The target is a baseplate assembly protein from Campylobacterales, possibly a single domain of it. The site lies along a helix and a strand, with a few loop residues alongside.

Target sequence: MKQQLNTQEAISRILITPLLSRVNMPEYGSLLFELIDKPINDEWILDATRYTYEAIEKNEPRVSIKKVSISTGESVSINITYLENGVTQTFNIGFQEVTNAAA

The binder is a nanobody, numbered sequentially rather than by an antibody scheme, and starts as: QVQLQESGGGLVQPGGSLRLSCAASGSVSNWYIMGWYRQAPGKQRELVAAINIKGRINYADSVKGRFTISRDNAKNTVYLQMNSLKPEDTAVYYCTAIDEENLDSYWGQGTQVTVSS

Predicted starting complex, target first:
Amino acid sequence: MKQQLNTQEAISRILITPLLSRVNMPEYGSLLFELIDKPINDEWILDATRYTYEAIEKNEPRVSIKKVSISTGESVSINITYLENGVTQTFNIGFQEVTNAAA
Amino acid sequence: QVQLQESGGGLVQPGGSLRLSCAASGSVSNWYIMGWYRQAPGKQRELVAAINIKGRINYADSVKGRFTISRDNAKNTVYLQMNSLKPEDTAVYYCTAIDEENLDSYWGQGTQVTVSS
Repeated sequence: MKQQLNTQEAISRILITPLLSRVNMPEYGSLLFELIDKPINDEWILDATRYTYEAIEKNEPRVSIKKVSISTGESVSINITYLENGVTQTFNIGFQEVTNAAA
Repeated sequence: QVQLQESGGGLVQPGGSLRLSCAASGSVSNWYIMGWYRQAPGKQRELVAAINIKGRINYADSVKGRFTISRDNAKNTVYLQMNSLKPEDTAVYYCTAIDEENLDSYWGQGTQVTVSS
């Protein structure tokens, strides 16, 4: 029997996996890896928000995304507020995890 | 609570113009970024235009020279003037905004723009 990732582990895996990197799963993953080494400006924030939303909505049916928030400063993180089974949850992932996974 | 309300969509012939408006209401007093995404059937949502609180603007290459974004900070409203419309501009247009305090992102419900002869 295949073990199912818990919801936050599944979201993390979707976000850190480069889109098209899985041969048999062309829609699995996110475009967040394209933002590595780009300047963190208004366009970066908008793209990071969109890529996060679209990747989770396409690949994680257990959740309904309520908002996505980008924290900037000395480090960058993505904050996701979602509804699962009628309960609002918040999950945070540092962008360094995307960078590490793509290396 | 925050609401983004789009208006101004509709049916227009190629070469025509439309002006979209999006008013933000609720508990957020300052918007860092306001802008527009669009999604055509079967396609991914794409950024059309964005304007930050200091007036810096970003356009998608496909709309440069035809679309103009502006904002009225006193009314918490962003506008998109769309000129020289083409059938490929047909999509649902979504208002997007990022608050200044927490960088929380919000999306509206969308307004349909249809360009056809």

All structures and binding outcomes here are computed predictions, not measurements.

The target's helix presents acidic Asp42 and Glu43, hydrophobic Leu46, and then Thr49, Arg50 and Tyr53, while its strand runs from Lys67 to Ile70. The nanobody's CDR1 and CDR2 meet the acidic end, its framework lies against the helix, and CDR3 reaches the strand. Each variant is compared with its parent, the best design up to that point, and every substitution is in the binder.

The sequence containing p.Leu103Arg, p.Asp104Glu and p.Tyr106Arg is predicted to bind more loosely. In the parent's CDR3, Leu103 packs against target Ile70, Asp104 forms a salt bridge with target Lys67, and Tyr106 has no steady partner. Arginine may suit the hydrophobic Ile70 poorly, but the variant has no reliable pose in which to check this.

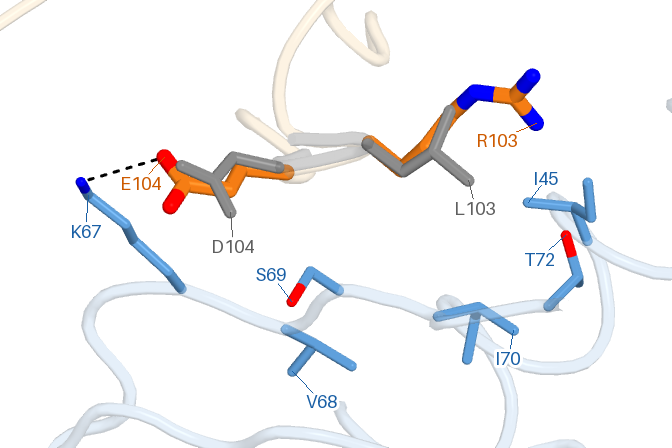
Substitutions p.Leu103Arg and p.Asp104Glu near target Lys67 and Ile70, with old side chains gray, new ones orange and target residues blue. Throughout, dashed lines are the polar contacts of just the one model drawn; the text goes by what most predictions agree on, which may be fewer bonds.

For predicted binding, the combination of p.Ile33His, p.Asn52Lys and p.Asp104Trp is detrimental. Ile33 of CDR1 normally rests on target Asp42 and Leu46, and Asn52 of CDR2 hydrogen-bonds to Asp42. The new contacts are uncertain, although tryptophan cannot replace the charge that pairs with Lys67.

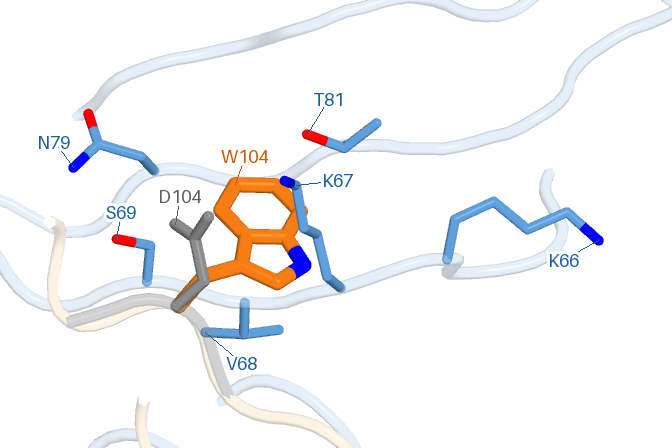
Substitution p.Asp104Trp, overlaid on the parent's pose, near target Lys67 and Ser69.

It seems that p.Tyr32Arg and p.Ile33Tyr, placed together in CDR1, are unfavorable to modelled binding. Tyr32 hydrogen-bonds to target Asp42 in the parent. Arginine could in principle pair with that acid, but no convincing complex emerges, and the larger residue at 33 may equally be responsible.

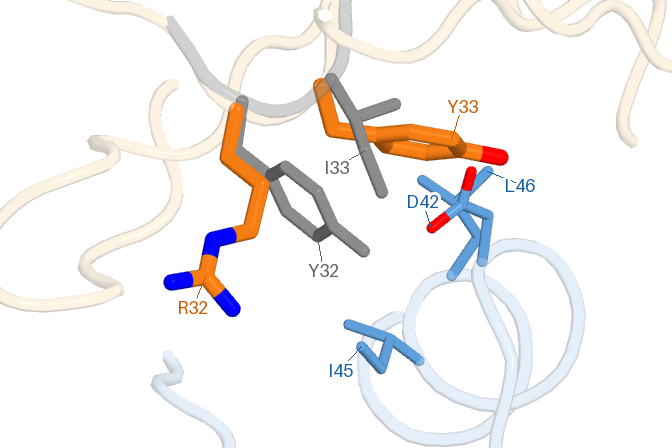
Substitutions p.Tyr32Arg and p.Ile33Tyr, overlaid on the parent's pose, near target Asp42, Ile45 and Leu46.

Relative to the parent, p.Arg56Asn with p.Leu103Phe and p.Tyr106Ser is predicted to disfavor complex formation. Neutral asparagine cannot reproduce the salt bridge from CDR2 Arg56 to target Glu43, and phenylalanine asks for more room beside Ile70. With the pose unresolved, both explanations remain conjecture.

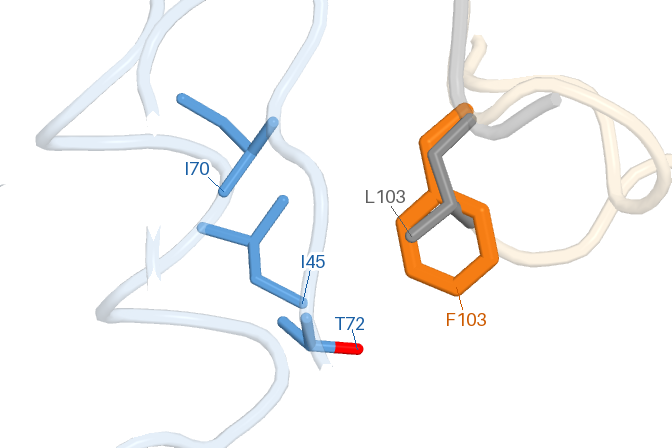
Substitution p.Leu103Phe near target Ile45, Ile70 and Thr72.

The variant carrying p.Tyr32Gln and p.Asp104Asn is expected to bind more loosely. Both residues stay polar, but the ring near target Asp42 and the charge facing Lys67 are gone. The model cannot place the variant with confidence, so polarity alone appears insufficient at one or both positions.

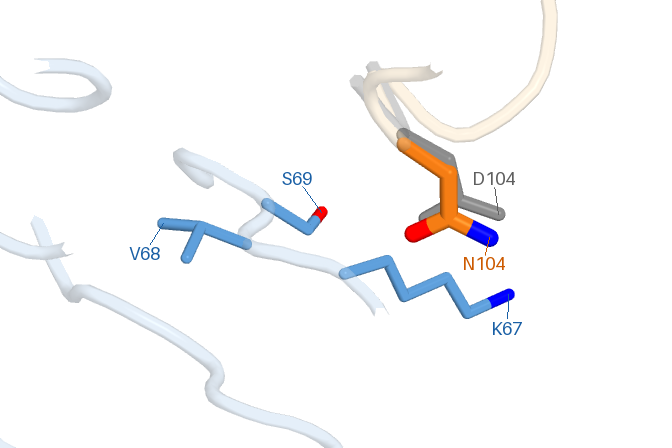
Substitution p.Asp104Asn, overlaid on the parent's pose, near target Lys67, Val68 and Ser69.

In the model, pairing p.Asn52Asp with p.Ile98Phe is detrimental to binding. The first replaces a hydrogen-bond donor to target Asp42 with a like charge, and the second enlarges a CDR3 residue that packs against Leu46. Repulsion and crowding are both plausible, though no dependable pose shows either.

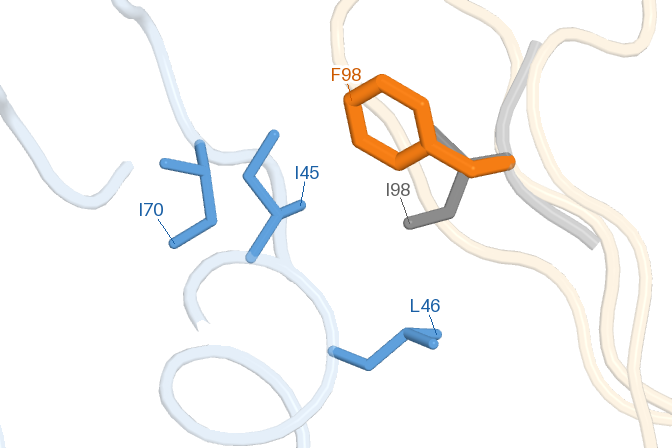
Substitution p.Ile98Phe, overlaid on the parent's pose, near target Ile45, Leu46 and Ile70.

Placed in the parent, p.Asn58Lys and p.Ser105Ala appear favorable to predicted binding. In CDR2, Lys58 still packs against target Glu43 and exchanges asparagine's hydrogen bond for a salt bridge. In CDR3, Ala105 loses serine's side-chain hydrogen bond to the backbone of target Val68, but keeps the backbone-to-backbone bond and the packing against Thr49. Charge pairing may explain the gain, though this variant does not separate the two substitutions. Both are carried forward.

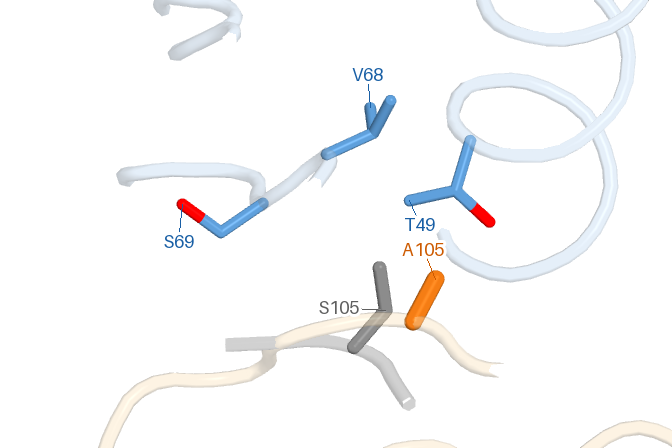
Substitution p.Ser105Ala near target Thr49, Val68 and Ser69.

Against this new parent, p.Glu101Thr leaves predicted complex formation essentially unaffected. Neither side chain at this CDR3 position makes a lasting contact with the target, which fits the result. The parent stays.

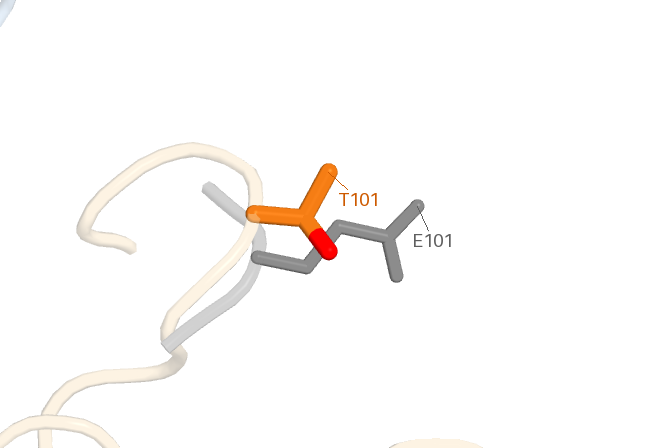
Substitution p.Glu101Thr, with no target residue close enough to draw.

The sequence containing p.Lys54Asn, p.Asp99Thr and p.Glu100Gln is predicted to bind more tightly. None of these positions, the first in CDR2 and the others in CDR3, touches the target steadily before or after. However, binder Leu103 gains a backbone-to-backbone hydrogen bond with target Ile70, so the effect may be indirect, with CDR3 settling better along the strand. All three join the parent.

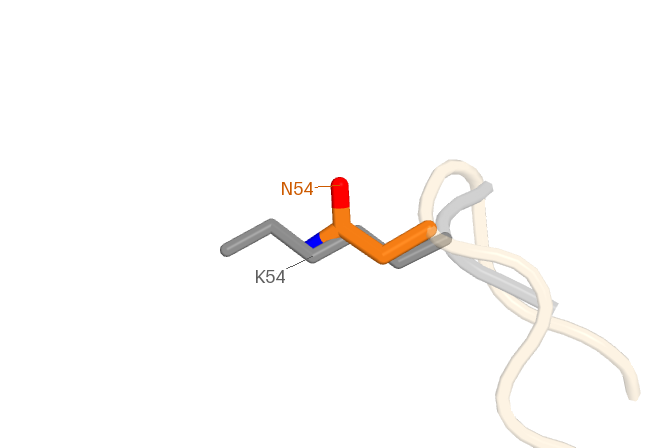
Substitution p.Lys54Asn, with no target residue close enough to draw.

For predicted binding, p.Tyr32Leu with p.Asn102Ile is strongly detrimental. Tyr32 now packs against target Asp42 as well as hydrogen-bonding to it, whereas Asn102 of CDR3 only grazes Ser69 and Ile70. Leucine offers the acid no donor, a possible cause, but the variant's placement is uncertain.

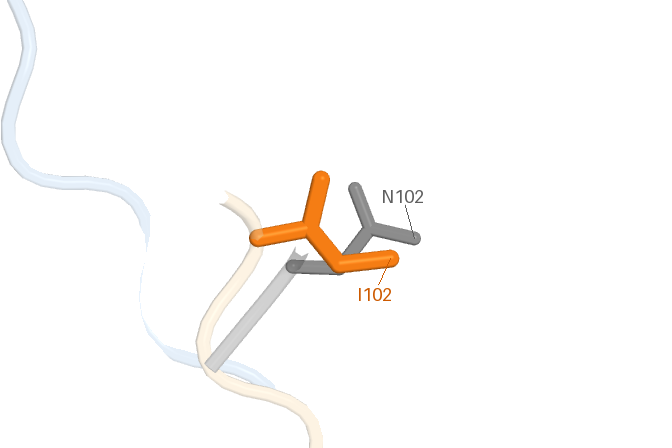
Substitution p.Asn102Ile, with no target residue close enough to draw.

Together, p.Asn52His, p.Ile98Leu and p.Asp104Pro seem highly unfavorable to modelled binding. They alter the hydrogen-bond partner of target Asp42, the packing on Ile45 and Leu46, and the salt bridge to Lys67. Proline also constrains the backbone where CDR3 pairs with the strand. No trustworthy pose is available to apportion the loss.

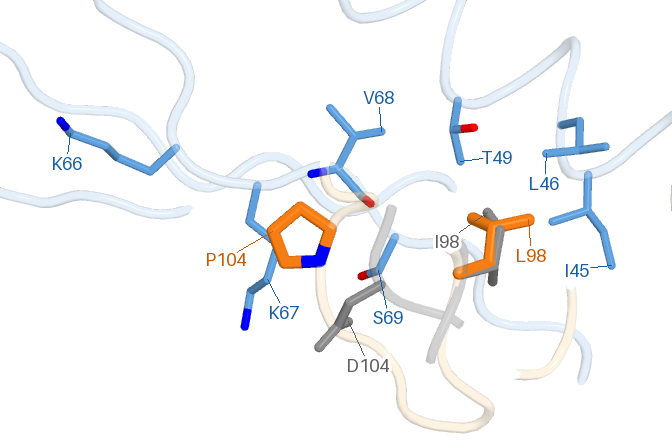
Substitutions p.Ile98Leu and p.Asp104Pro, overlaid on the parent's pose, near target Ile45, Leu46 and Lys67.

Relative to the parent, p.Tyr32His is predicted to disfavor complex formation. Histidine keeps a hydrogen bond to target Asp42 but loses tyrosine's packing against it. A donor on a smaller ring is apparently not enough.

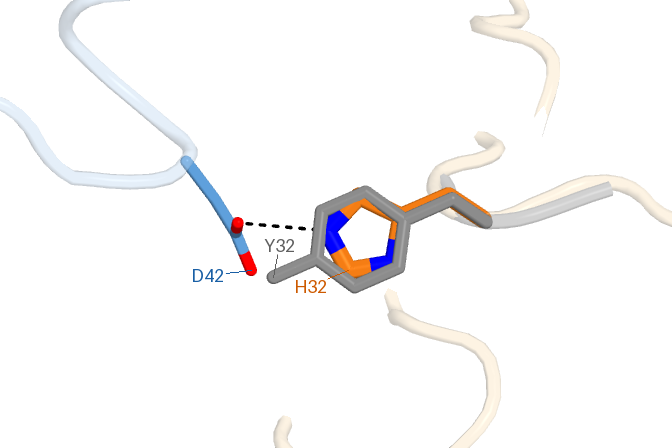
Substitution p.Tyr32His beside target Asp42.

The variant with p.Leu103Arg, p.Ala105Leu and p.Tyr106Phe is expected to bind far more loosely. Leu103 and Ala105 make the parent's backbone hydrogen bonds to target Ile70 and Val68, while Tyr106 merely brushes Lys67. Larger side chains at 103 and 105 could disturb this pairing, an inference made without a credible pose.

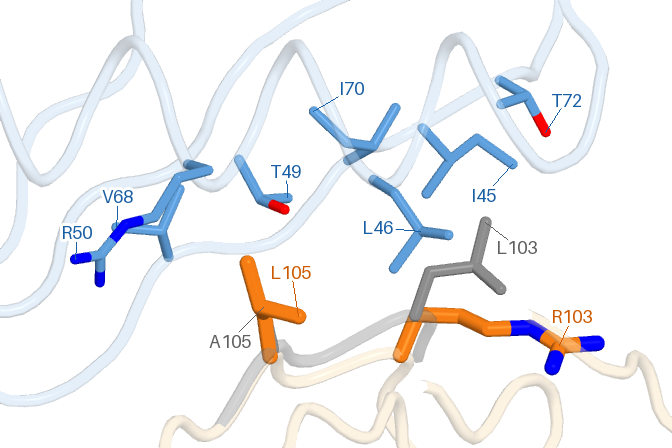
Substitutions p.Leu103Arg and p.Ala105Leu, overlaid on the parent's pose, near target Thr49, Val68 and Ile70.

For computed binding, p.Tyr32Phe is detrimental. Without the hydroxyl, the hydrogen bond disappears and the ring scarcely reaches target Asp42. Read alongside histidine, this suggests that the position needs both tyrosine's reach and its donor.

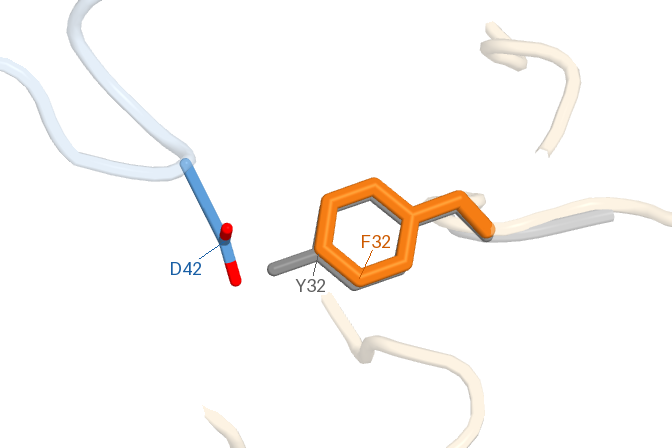
Substitution p.Tyr32Phe beside target Asp42.

It seems that p.Trp31Ile, p.Lys58Thr and p.Glu101Thr are jointly inconsequential for predicted binding. Positions 31, in CDR1, and 101 have no steady partners in either form. Lys58 contacts target Glu43 only lightly in this parent, and threonine packs and hydrogen-bonds there, so a positive charge may be dispensable. The parent is retained.

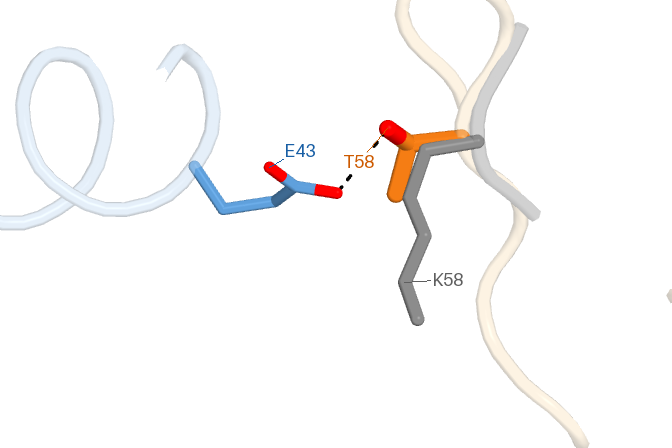
Substitution p.Lys58Thr beside target Glu43.

Compared with the parent, p.Thr96Ala is predicted to favor complex formation. At the base of CDR3, both threonine and alanine make only marginal contact with target Leu46, while binder Asn52 regains packing against Asp42. The smaller residue may let the surfaces settle together, but its own contacts do not explain the gain. It is carried forward.

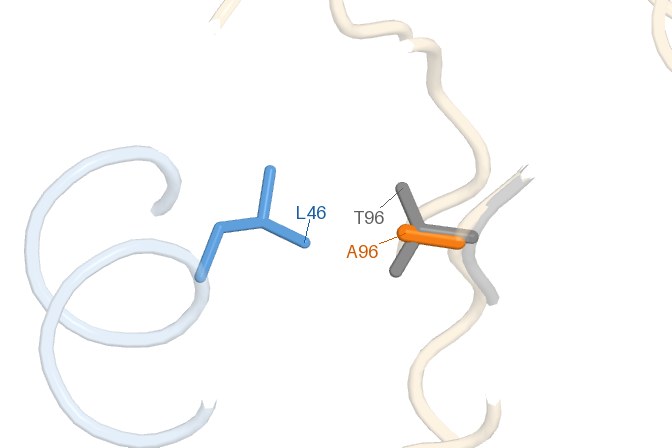
Substitution p.Thr96Ala near target Leu46.

The sequence containing p.Lys58Asn, a return to the starting residue, is predicted to bind far more loosely. Lys58 packs against target Glu43 in the parent, and the revertant has no dependable pose. This isolates lysine's advantage over asparagine in this background, although the earlier tolerance of threonine argues against charge as the whole explanation.

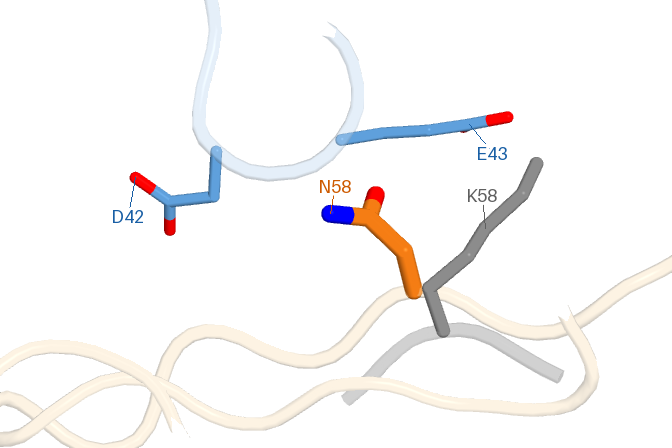
Substitution p.Lys58Asn near target Asp42 and Glu43.

The best design overall combines p.Lys54Asn, p.Asn58Lys, p.Thr96Ala, p.Asp99Thr, p.Glu100Gln and p.Ser105Ala. It is predicted to bind far better than the start, with a moderately confident interface.

Final sequence: QVQLQESGGGLVQPGGSLRLSCAASGSVSNWYIMGWYRQAPGKQRELVAAININGRIKYADSVKGRFTISRDNAKNTVYLQMNSLKPEDTAVYYCAAITQENLDAYWGQGTQVTVSS

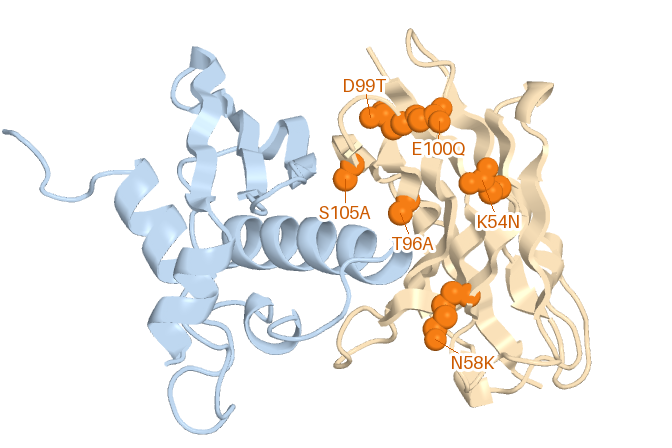
The final complex, with the target pale blue, the binder pale orange and side chains that differ from the start as orange spheres.

At the target's Asp42 and Glu43, the predictions favor hydrogen-bond donors and basic side chains in particular places: binder Tyr32 and Asn52 for Asp42, Arg56 bridging both acids, and Lys58, or perhaps threonine, against Glu43. The hydrophobic middle of the helix, at Ile45 and Leu46, is covered by the binder's aliphatic Ile33 and Ile98. Framework Tyr37, Arg45, Leu47 and Trp107, never varied, complete the contact with the helix, including a salt bridge from Arg45 to target Glu54.

Along the target's strand, the predictions favor backbone pairing with Val68 and Ile70, supported by hydrophobic Leu103, acidic Asp104 opposite Lys67, and a small residue at 105. They also favor alanine over threonine at 96, while position 101 tolerates threonine. The clearest changes to avoid are histidine or phenylalanine at 32 and asparagine at 58. Added bulk at 33, 98, 103 or 105, and replacement of Asn52, Arg56 or Asp104, also accompany weaker predicted binding, but only in combinations, so their individual costs remain unknown.